# Shaping a minibinder against the ATP synthase epsilon chain

The target is the ATP synthase epsilon chain: MADTLKLEIVTPESKIYSEDVEMVTLPGSEGEAGIYPNHVPLMTQVQAGEIVVSRDGNEEIVAIGEGFAEVTGEHVAILTDNAANSGDIDEAAAEQAKAKAEQRLQEGGDISEDEARALNQAVLYSQAQIKAKRRKRG

The starting binder has 70 residues: LEILRELARALVAGLDRVEGNPEVEAAYAAAFREFLRLAREYLRASPGEDPAIDPRVERLAERHEEVLRQ

The two are predicted to dock like this:
Amino acid sequence: MADTLKLEIVTPESKIYSEDVEMVTLPGSEGEAGIYPNHVPLMTQVQAGEIVVSRDGNEEIVAIGEGFAEVTGEHVAILTDNAANSGDIDEAAAEQAKAKAEQRLQEGGDISEDEARALNQAVLYSQAQIKAKRRKRG
Amino acid sequence: LEILRELARALVAGLDRVEGNPEVEAAYAAAFREFLRLAREYLRASPGEDPAIDPRVERLAERHEEVLRQ
Repeated sequence: MADTLKLEIVTPESKIYSEDVEMVTLPGSEGEAGIYPNHVPLMTQVQAGEIVVSRDGNEEIVAIGEGFAEVTGEHVAILTDNAANSGDIDEAAAEQAKAKAEQRLQEGGDISEDEARALNQAVLYSQAQIKAKRRKRG
Repeated sequence: LEILRELARALVAGLDRVEGNPEVEAAYAAAFREFLRLAREYLRASPGEDPAIDPRVERLAERHEEVLRQ
């Protein structure tokens, strides 16, 4: 039986994470979902939030935007528009991006449903970045 | 659901193959974003529907194969 699974987190531009891990926690649409090796096949949505990875007895955190997880017993692929490893996050930039998106939502006006949804996702992703960066700081 | 899983795997594997080719990288990114849009619609609309019947999913799979051939 495998003691690890391969976790890959990819965006349209790059592969942000690619390691053998012991367990990963996903921000699922109905709450956090823990994925261990030999999990049954699953394809599910993920929300903007934090991916928490257990590897070599340590926790690693990756902030992601909304996307999808393709899960098998040996592999988890997270496909998302945006992802950032906590070590690469600029907290001040994330707070600025959050504030800009929130301000645009508060202004209202002629915002389409698609634009409003995109702005809300930007807020959630920025929040995830801030939270992930704060967890990593020690 | 099976076709969406196969396409997701192909997108993950294809990312490494398009590196260093800017026109192919842009086409790959566009296909990736379209996959996210279609998968969102599929998973929202009906968990019981078979995505293999949806012609939009089939066209996306064809475009992805074309991108990888370039």

Every structure here is computed, and every verdict on binding comes from a predicted assessment of the interface, not from a measurement.

## Two helices against the target's strands

What does tryptophan do in place of the binder's Phe32? It is predicted to impair binding. In the parent, the best design so far, Phe32 extends from helix 2 to lie against the target's Val10, Thr11, Pro12 and Leu79. The variant cannot be placed reliably on the target, so its contacts are unknown, but the larger ring may be too bulky for this spot.

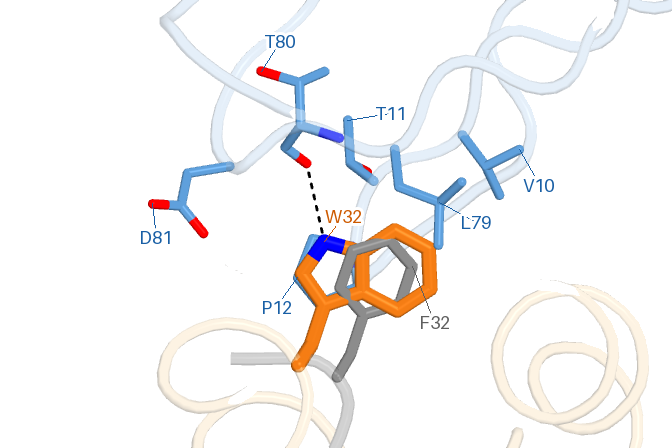
Tryptophan in place of Phe32 near target Val10, Pro12 and Leu79, with the old side chain gray, the new one orange and the target's residues blue. In every panel, a dashed line is a polar contact in that particular model; only those that persist from model to model count as bonds in the text.

How about threonine in place of Arg9, together with tyrosine in place of Arg40? This variant scores below the parent. On helix 1, Arg9 lies against target Glu70 and forms a salt bridge with it, while the short threonine offers only a hydrogen bond. On helix 2, Tyr40 trades a salt bridge with target Glu66 and contact with target Phe68 and Arg117 for hydrogen bonds to the target backbone at Glu66 and Gly67. Lost packing against Glu70 may contribute, though the substitutions cannot be judged separately.

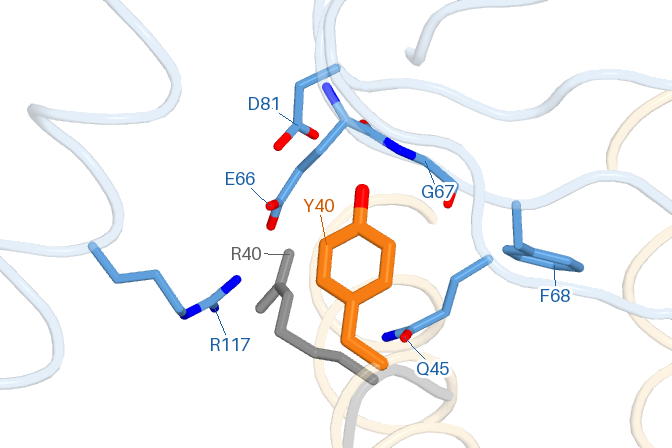
Tyrosine in place of Arg40, near target Glu66, Gly67, Phe68 and Arg117.

What if glutamine replaces both Arg9 and Leu15? Computed binding stays about the same. Gln9 still rests against target Glu70, with a hydrogen bond instead of the salt bridge. Further along helix 1, Gln15 gives up leucine's contact with target Val10, stays against target Ser14 and Lys15, and hydrogen bonds to the backbone of target Thr11. Binder Val12 also gains a backbone hydrogen bond with that lysine, so new polar contacts may offset the losses.

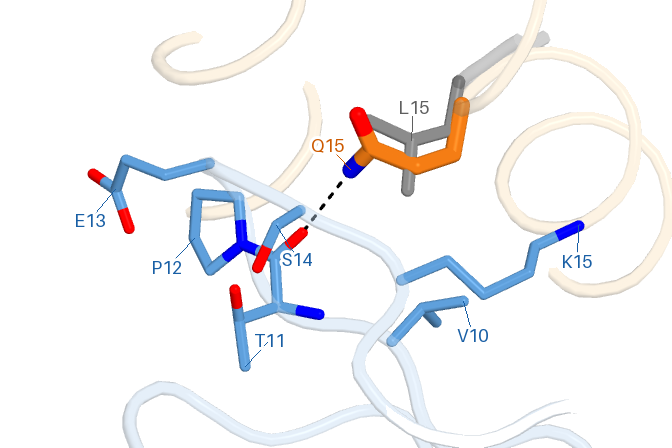
Glutamine in place of Leu15, beside the target's stretch from Val10 to Lys15.

Does it matter if tryptophan takes the place of Arg9 and glycine that of Arg40? The variant scores about level with the parent. Trp9 hydrogen bonds to target Glu70 and spreads its ring across that residue and the neighboring His75 and Ala77. Gly40 loses the arginine's contacts and only grazes target Gln45. Neither arginine's salt bridge seems indispensable, although a gain at one position could hide a loss at the other.

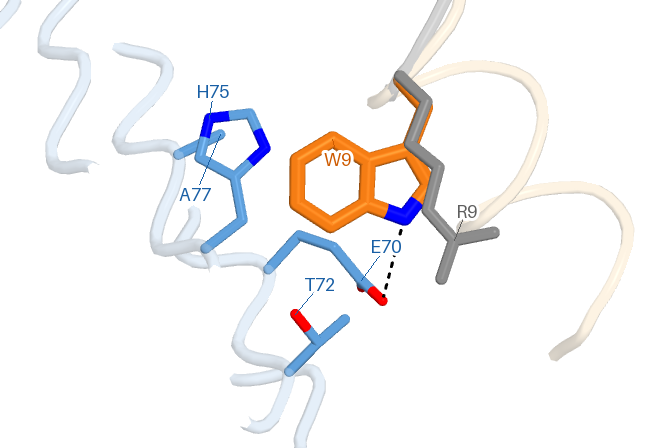
Tryptophan in place of Arg9, with target Glu70, Thr72, His75 and Ala77.

What happens with lysine in place of Leu4 and leucine in place of Phe32? Computed binding goes down sharply. In the parent, Leu4 on helix 1 touches target Met43, and Phe32 covers the patch around target Val10 and Leu79. No dependable model of the new complex emerges. Putting a charge on one nonpolar contact and removing the ring from another could each be costly.

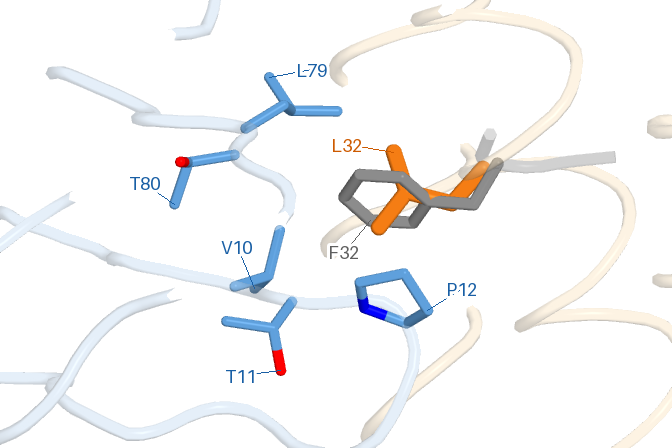
Leucine in place of Phe32, near target Val10, Pro12 and Leu79.

How does tryptophan fare in place of Phe35? Expected affinity is essentially unchanged. Phe35, on helix 2, touches only Leu79 of the target, whereas the larger ring also reaches its Met43 and Phe68. There seems to be room for tryptophan here, but the wider contact brings no clear predicted benefit by itself.

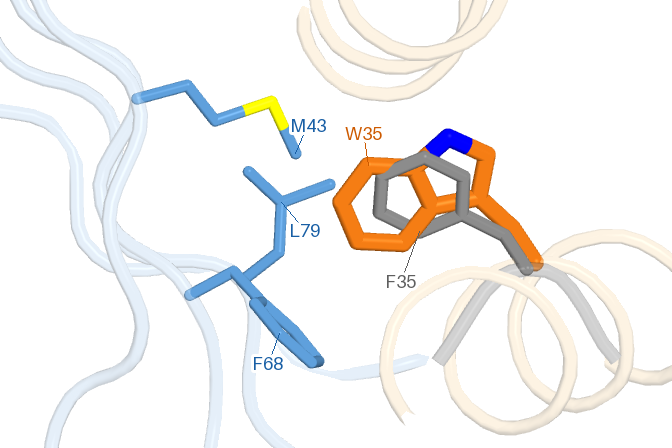
Tryptophan in place of Phe35, with target Met43, Phe68 and Leu79.

## Around the target's Pro12 loop

What comes of leucine in place of Tyr28 and tyrosine in place of Arg33? The calculation has no clear preference. Both original helix 2 residues lean on target Pro12, and Arg33 forms a salt bridge with target Glu13. Leu28 makes no lasting contact, while Tyr33 keeps the proline but loses the charge pair. This suggests that the design can spare the lost contacts.

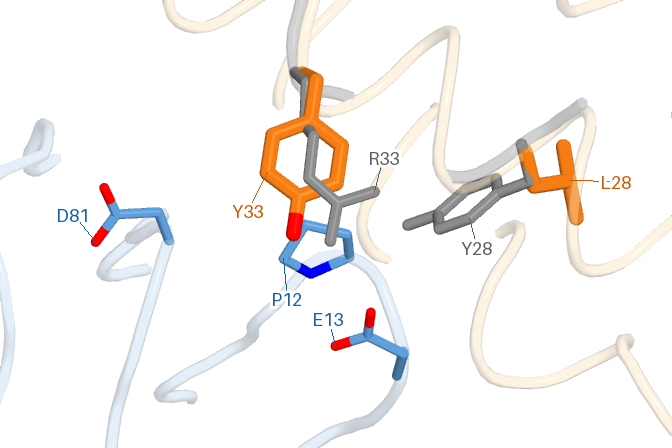
Tyrosine in place of Arg33 and leucine in place of Tyr28, near target Pro12, Glu13 and Asp81.

And arginine in place of Leu15, combined with tryptophan in place of Phe35? The pair is predicted to improve binding, and both substitutions pass into the new parent. Arg15 keeps leucine's contacts with target Val10, Ser14 and Lys15 and adds hydrogen bonds to the target backbone at Pro12 and Glu13. Trp35 again spans target Met43, Phe68 and Leu79. Since that tryptophan alone changes little, arginine probably makes the difference, possibly with its help. Arginine's long stem can pack like leucine while its tip donates hydrogen bonds to the loop's carbonyls.

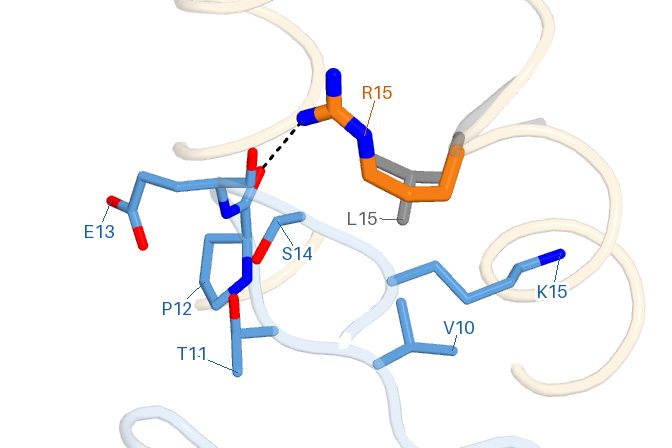
Arginine in place of Leu15, alongside target Val10, Pro12, Glu13, Ser14 and Lys15.

What about glutamate in place of the new Arg15? This substitution is expected to reduce affinity. Glu15 hydrogen bonds to the target backbone at Ser14 and Lys15 but no longer reaches target Val10, Pro12 or Glu13, and binder Tyr28 slips off the proline. A carboxylate cannot donate hydrogen bonds as arginine does, and it may also be unwelcome near the acidic Glu13.

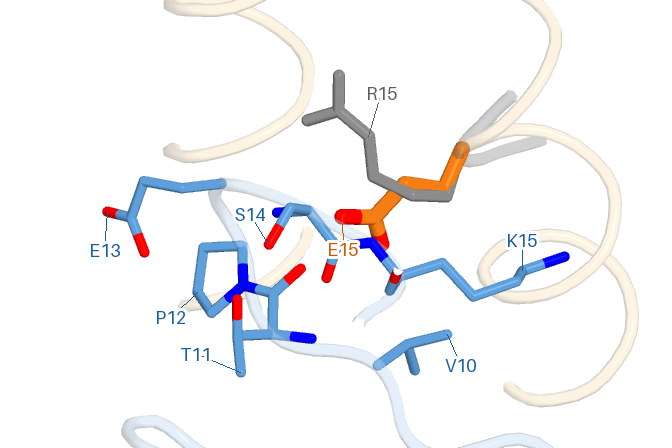
Glutamate in place of Arg15, beside target residues Val10 through Lys15.

Where do serine in place of Arg15 and methionine in place of Phe32 leave the design? It scores below the parent. Ser15 touches only target Lys15 and loses the hydrogen bonds to the loop, while Met32 meets the same target residues as phenylalanine. Binder Arg33 also loses a salt bridge with target Asp81. The contacts point toward serine's short reach, but a flexible methionine may be an imperfect stand-in for a flat ring too.

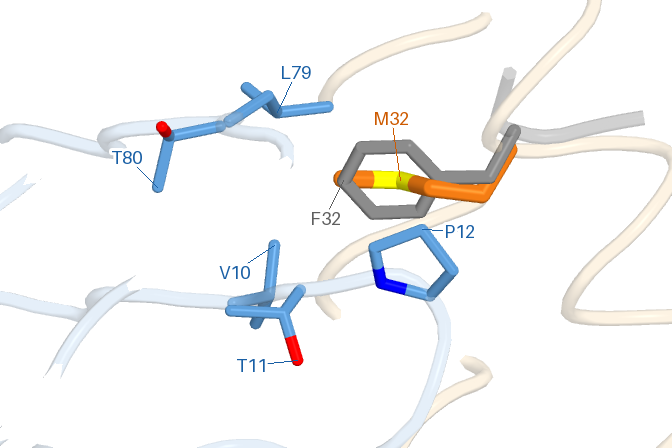
Methionine in place of Phe32, with target Val10, Thr11, Pro12 and Leu79.

## Along helix 2 and into helix 3

What is the effect of arginine in place of Asp50? Computed binding goes up, and Arg50 is carried forward. The position lies in helix 3, where neither side chain makes a stable contact with the target, so contacts do not explain the result. A longer-range effect of reversing the charge is conceivable, since the target is acidic overall.

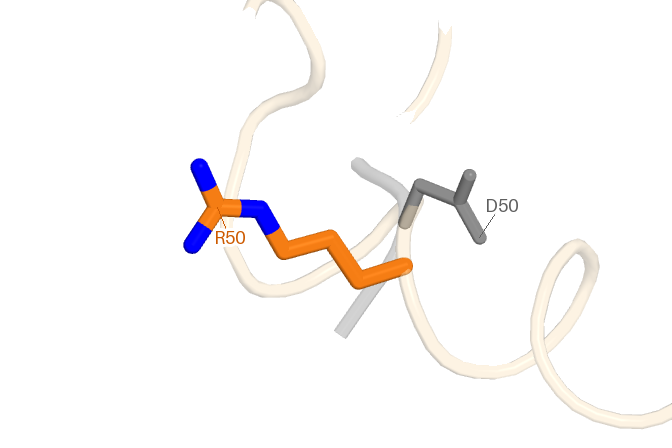
Arginine in place of Asp50, with no target residue close enough to be drawn.

How does the design respond to glutamate in place of Arg44? Predicted binding hardly moves. Arg44, on helix 2, sits near the like charge of target Arg117, whereas Glu44 merely brushes target Gln45 and forms no salt bridge. The apparent repulsion may cost little at the edge of the interface, where water can screen charges.

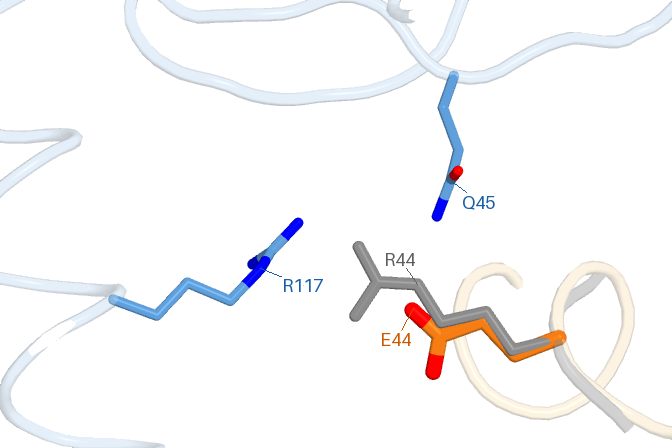
Glutamate in place of Arg44, near target Gln45 and Arg117.

What follows from isoleucine in place of Tyr28 and tryptophan in place of Ala29? The pair is strongly disfavored by the calculation. Both parent residues sit against target Pro12, and the variant's placement is too uncertain to read contacts from. Tryptophan may not fit where alanine approaches so closely, and isoleucine, which branches next to the backbone, may suit this helical position poorly.

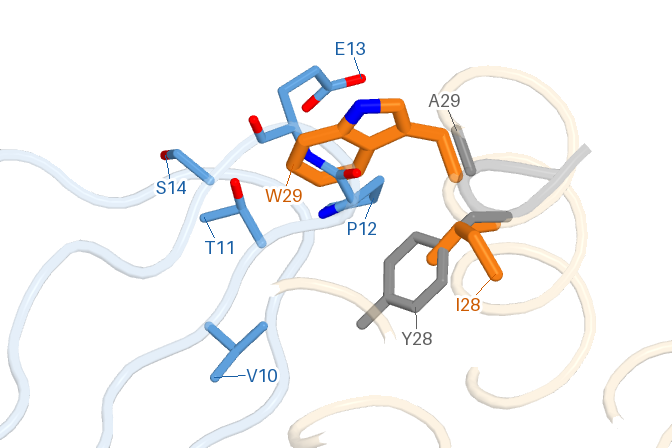
Tryptophan in place of Ala29 and isoleucine in place of Tyr28, laid onto the parent's pose beside target Val10 through Ser14.

What if alanine stands in place of Arg15 and lysine in place of Leu36? Together they are predicted to impair binding. Ala15 retains only the contact with target Lys15. On helix 2, Lys36 gains a salt bridge with target Asp81 but gives up leucine's packing on target Leu79 and Thr80, and binder Arg33 loses its own bridge to that aspartate. The new charge pair may simply replace an old one, leaving the other losses uncompensated.

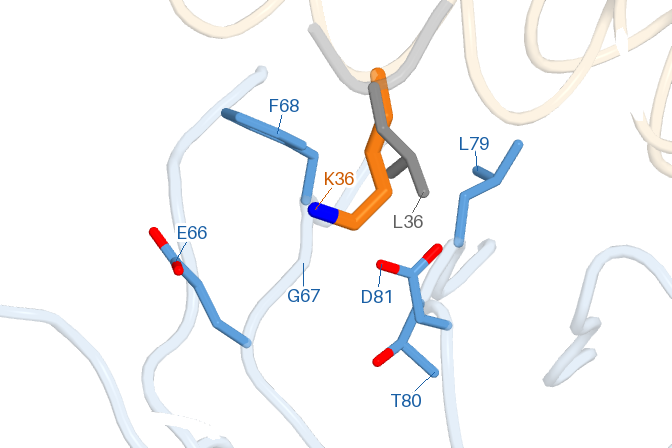
Lysine in place of Leu36, with target Phe68, Leu79, Thr80 and Asp81.

## The flanks at target Met43 and Pro12

How do phenylalanine in place of Leu43 and arginine in place of Pro55 perform? They are expected to enhance affinity, and both join the parent. Leu43, on helix 2, touches target Thr44 and Phe68, and the ring extends that contact to target Met43 and Gln45. Position 55 has no persistent target contact before or after, though removing a proline could steady helix 3. Either substitution might account for the gain.

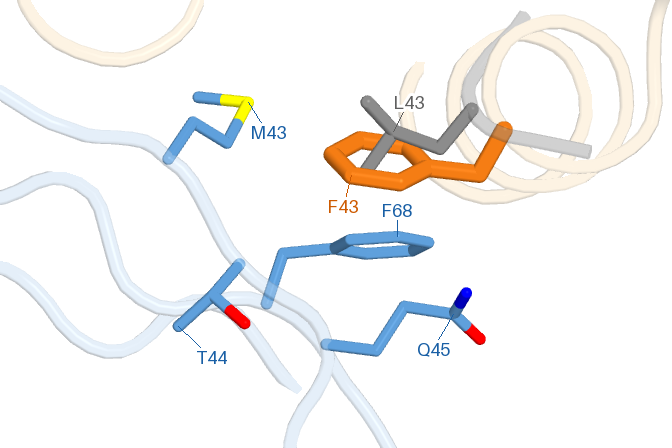
Phenylalanine in place of binder Leu43, near target Met43, Thr44, Gln45 and Phe68.

What does alanine do in place of Ile3? The variant scores much like the parent. Neither residue engages the target consistently from this spot early in helix 1, which probably explains why the side chain can be trimmed.

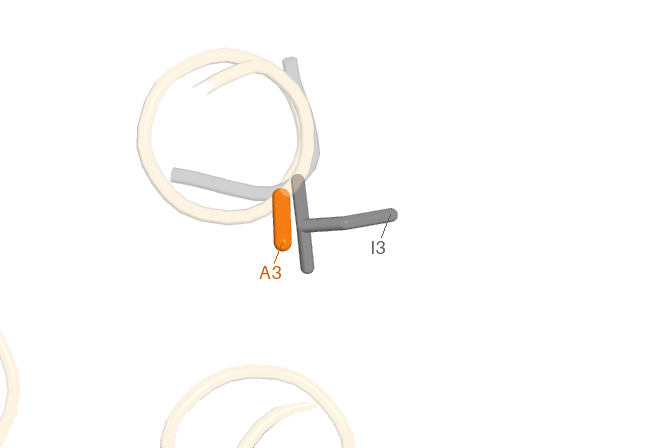
Alanine in place of Ile3, with no target residue near enough to show.

How about asparagine in place of Arg5 and threonine in place of Tyr28? This variant scores far below the parent. Arg5, on helix 1, lies against target Met43 and forms a salt bridge with target Glu70, while the shorter Asn5 keeps only the methionine. Thr28 loses target Pro12, and binder Leu11, Val12 and Arg15 shed some packing. Because the Leu28 variant tolerates losing the proline contact, Arg5 may be an important anchor. Still, threonine branches like isoleucine and could do its own harm at position 28.

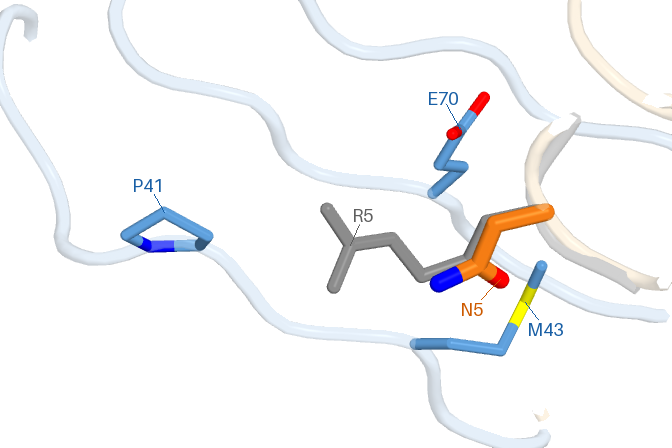
Asparagine in place of Arg5, with target Pro41, Met43 and Glu70.

What happens with tryptophan in place of Asp16 and histidine in place of Arg33? Computed binding goes down. Asp16, on helix 1, pairs with the charge of target Lys15, whereas Trp16 finds no regular partner. His33 stays on target Pro12 but trades salt bridges with target Glu13 and Asp81 for a hydrogen bond to the aspartate. Binder Ala29 also leaves the proline. Losing charge pairs on both helices is a plausible cause.

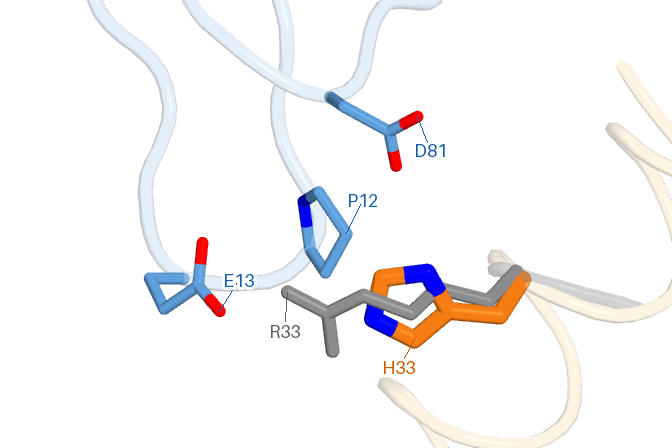
Histidine in place of Arg33, near target Pro12, Glu13 and Asp81.

And valine in place of Ala31, with methionine in place of Phe43? The calculation favors this variant, and both substitutions are kept. Val31, on helix 2, has no more lasting contact with the target than alanine does. The binder's new Met43 lies against the target's Met43 and Phe68, dropping the ring's contacts with target Thr44 and Gln45. The contacts offer no clear explanation, though methionine might fit more comfortably or valine might firm up the binder's own packing.

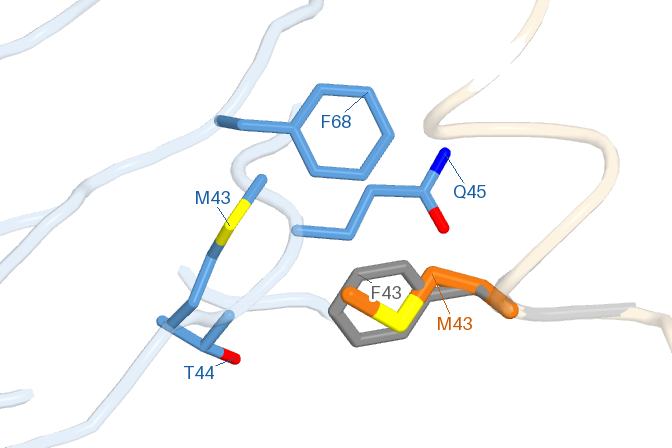
Methionine in place of binder Phe43, with target Met43, Thr44, Gln45 and Phe68.

## The interface as a whole

That last variant is the best of the series, with predicted binding far above that of the start. It carries Arg15, Val31, Trp35, Met43, Arg50 and Arg55, and its interface is modelled with confidence.

Its sequence is: LEILRELARALVAGRDRVEGNPEVEAAYAAVFREWLRLAREYMRASPGERPAIDRRVERLAERHEEVLRQ

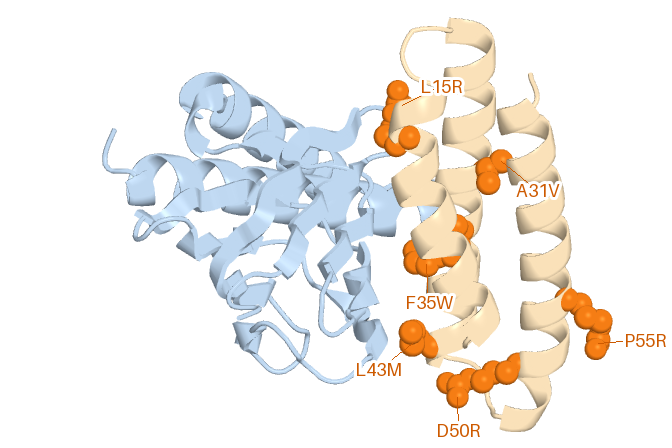
The final complex, with the target pale blue, the binder pale orange and the side chains that differ from the start shown as orange spheres.

The predictions favor a nonpolar face covering the target's Val10, Pro12, Met43, Phe68 and Leu79. The binder supplies it through Leu4, Ala8, Leu11 and Val12 on helix 1, and Ala29, Phe32, Trp35, Leu36, Ala39 and Met43 on helix 2. Phenylalanine is the preferred residue among those tried at position 32, while position 35 accepts either phenylalanine or tryptophan. Methionine at 43 is favored in combination with Val31.

Around that face, the calculation favors long, positively charged side chains: binder Arg15 for the backbone of the target's Pro12 loop, Arg5 for target Glu70, and Arg33 for target Glu13 and Asp81, although a variant with Tyr33 holds level. Binder Asp16 complements target Lys15. The salt bridges from binder positions 9 and 40 appear more negotiable. Away from the interface, Arg50 is favored on its own, and Arg55 as part of a pair.

The predictions argue against tryptophan at binder position 32 and glutamate at 15. With less certainty, because the substitutions come in pairs, they also disfavor very short side chains at 15, lysine in place of the leucines at 4 and 36, bulk at 29, isoleucine or threonine at 28, shortening Arg5, and giving up the salt bridges of Asp16 and Arg33 together.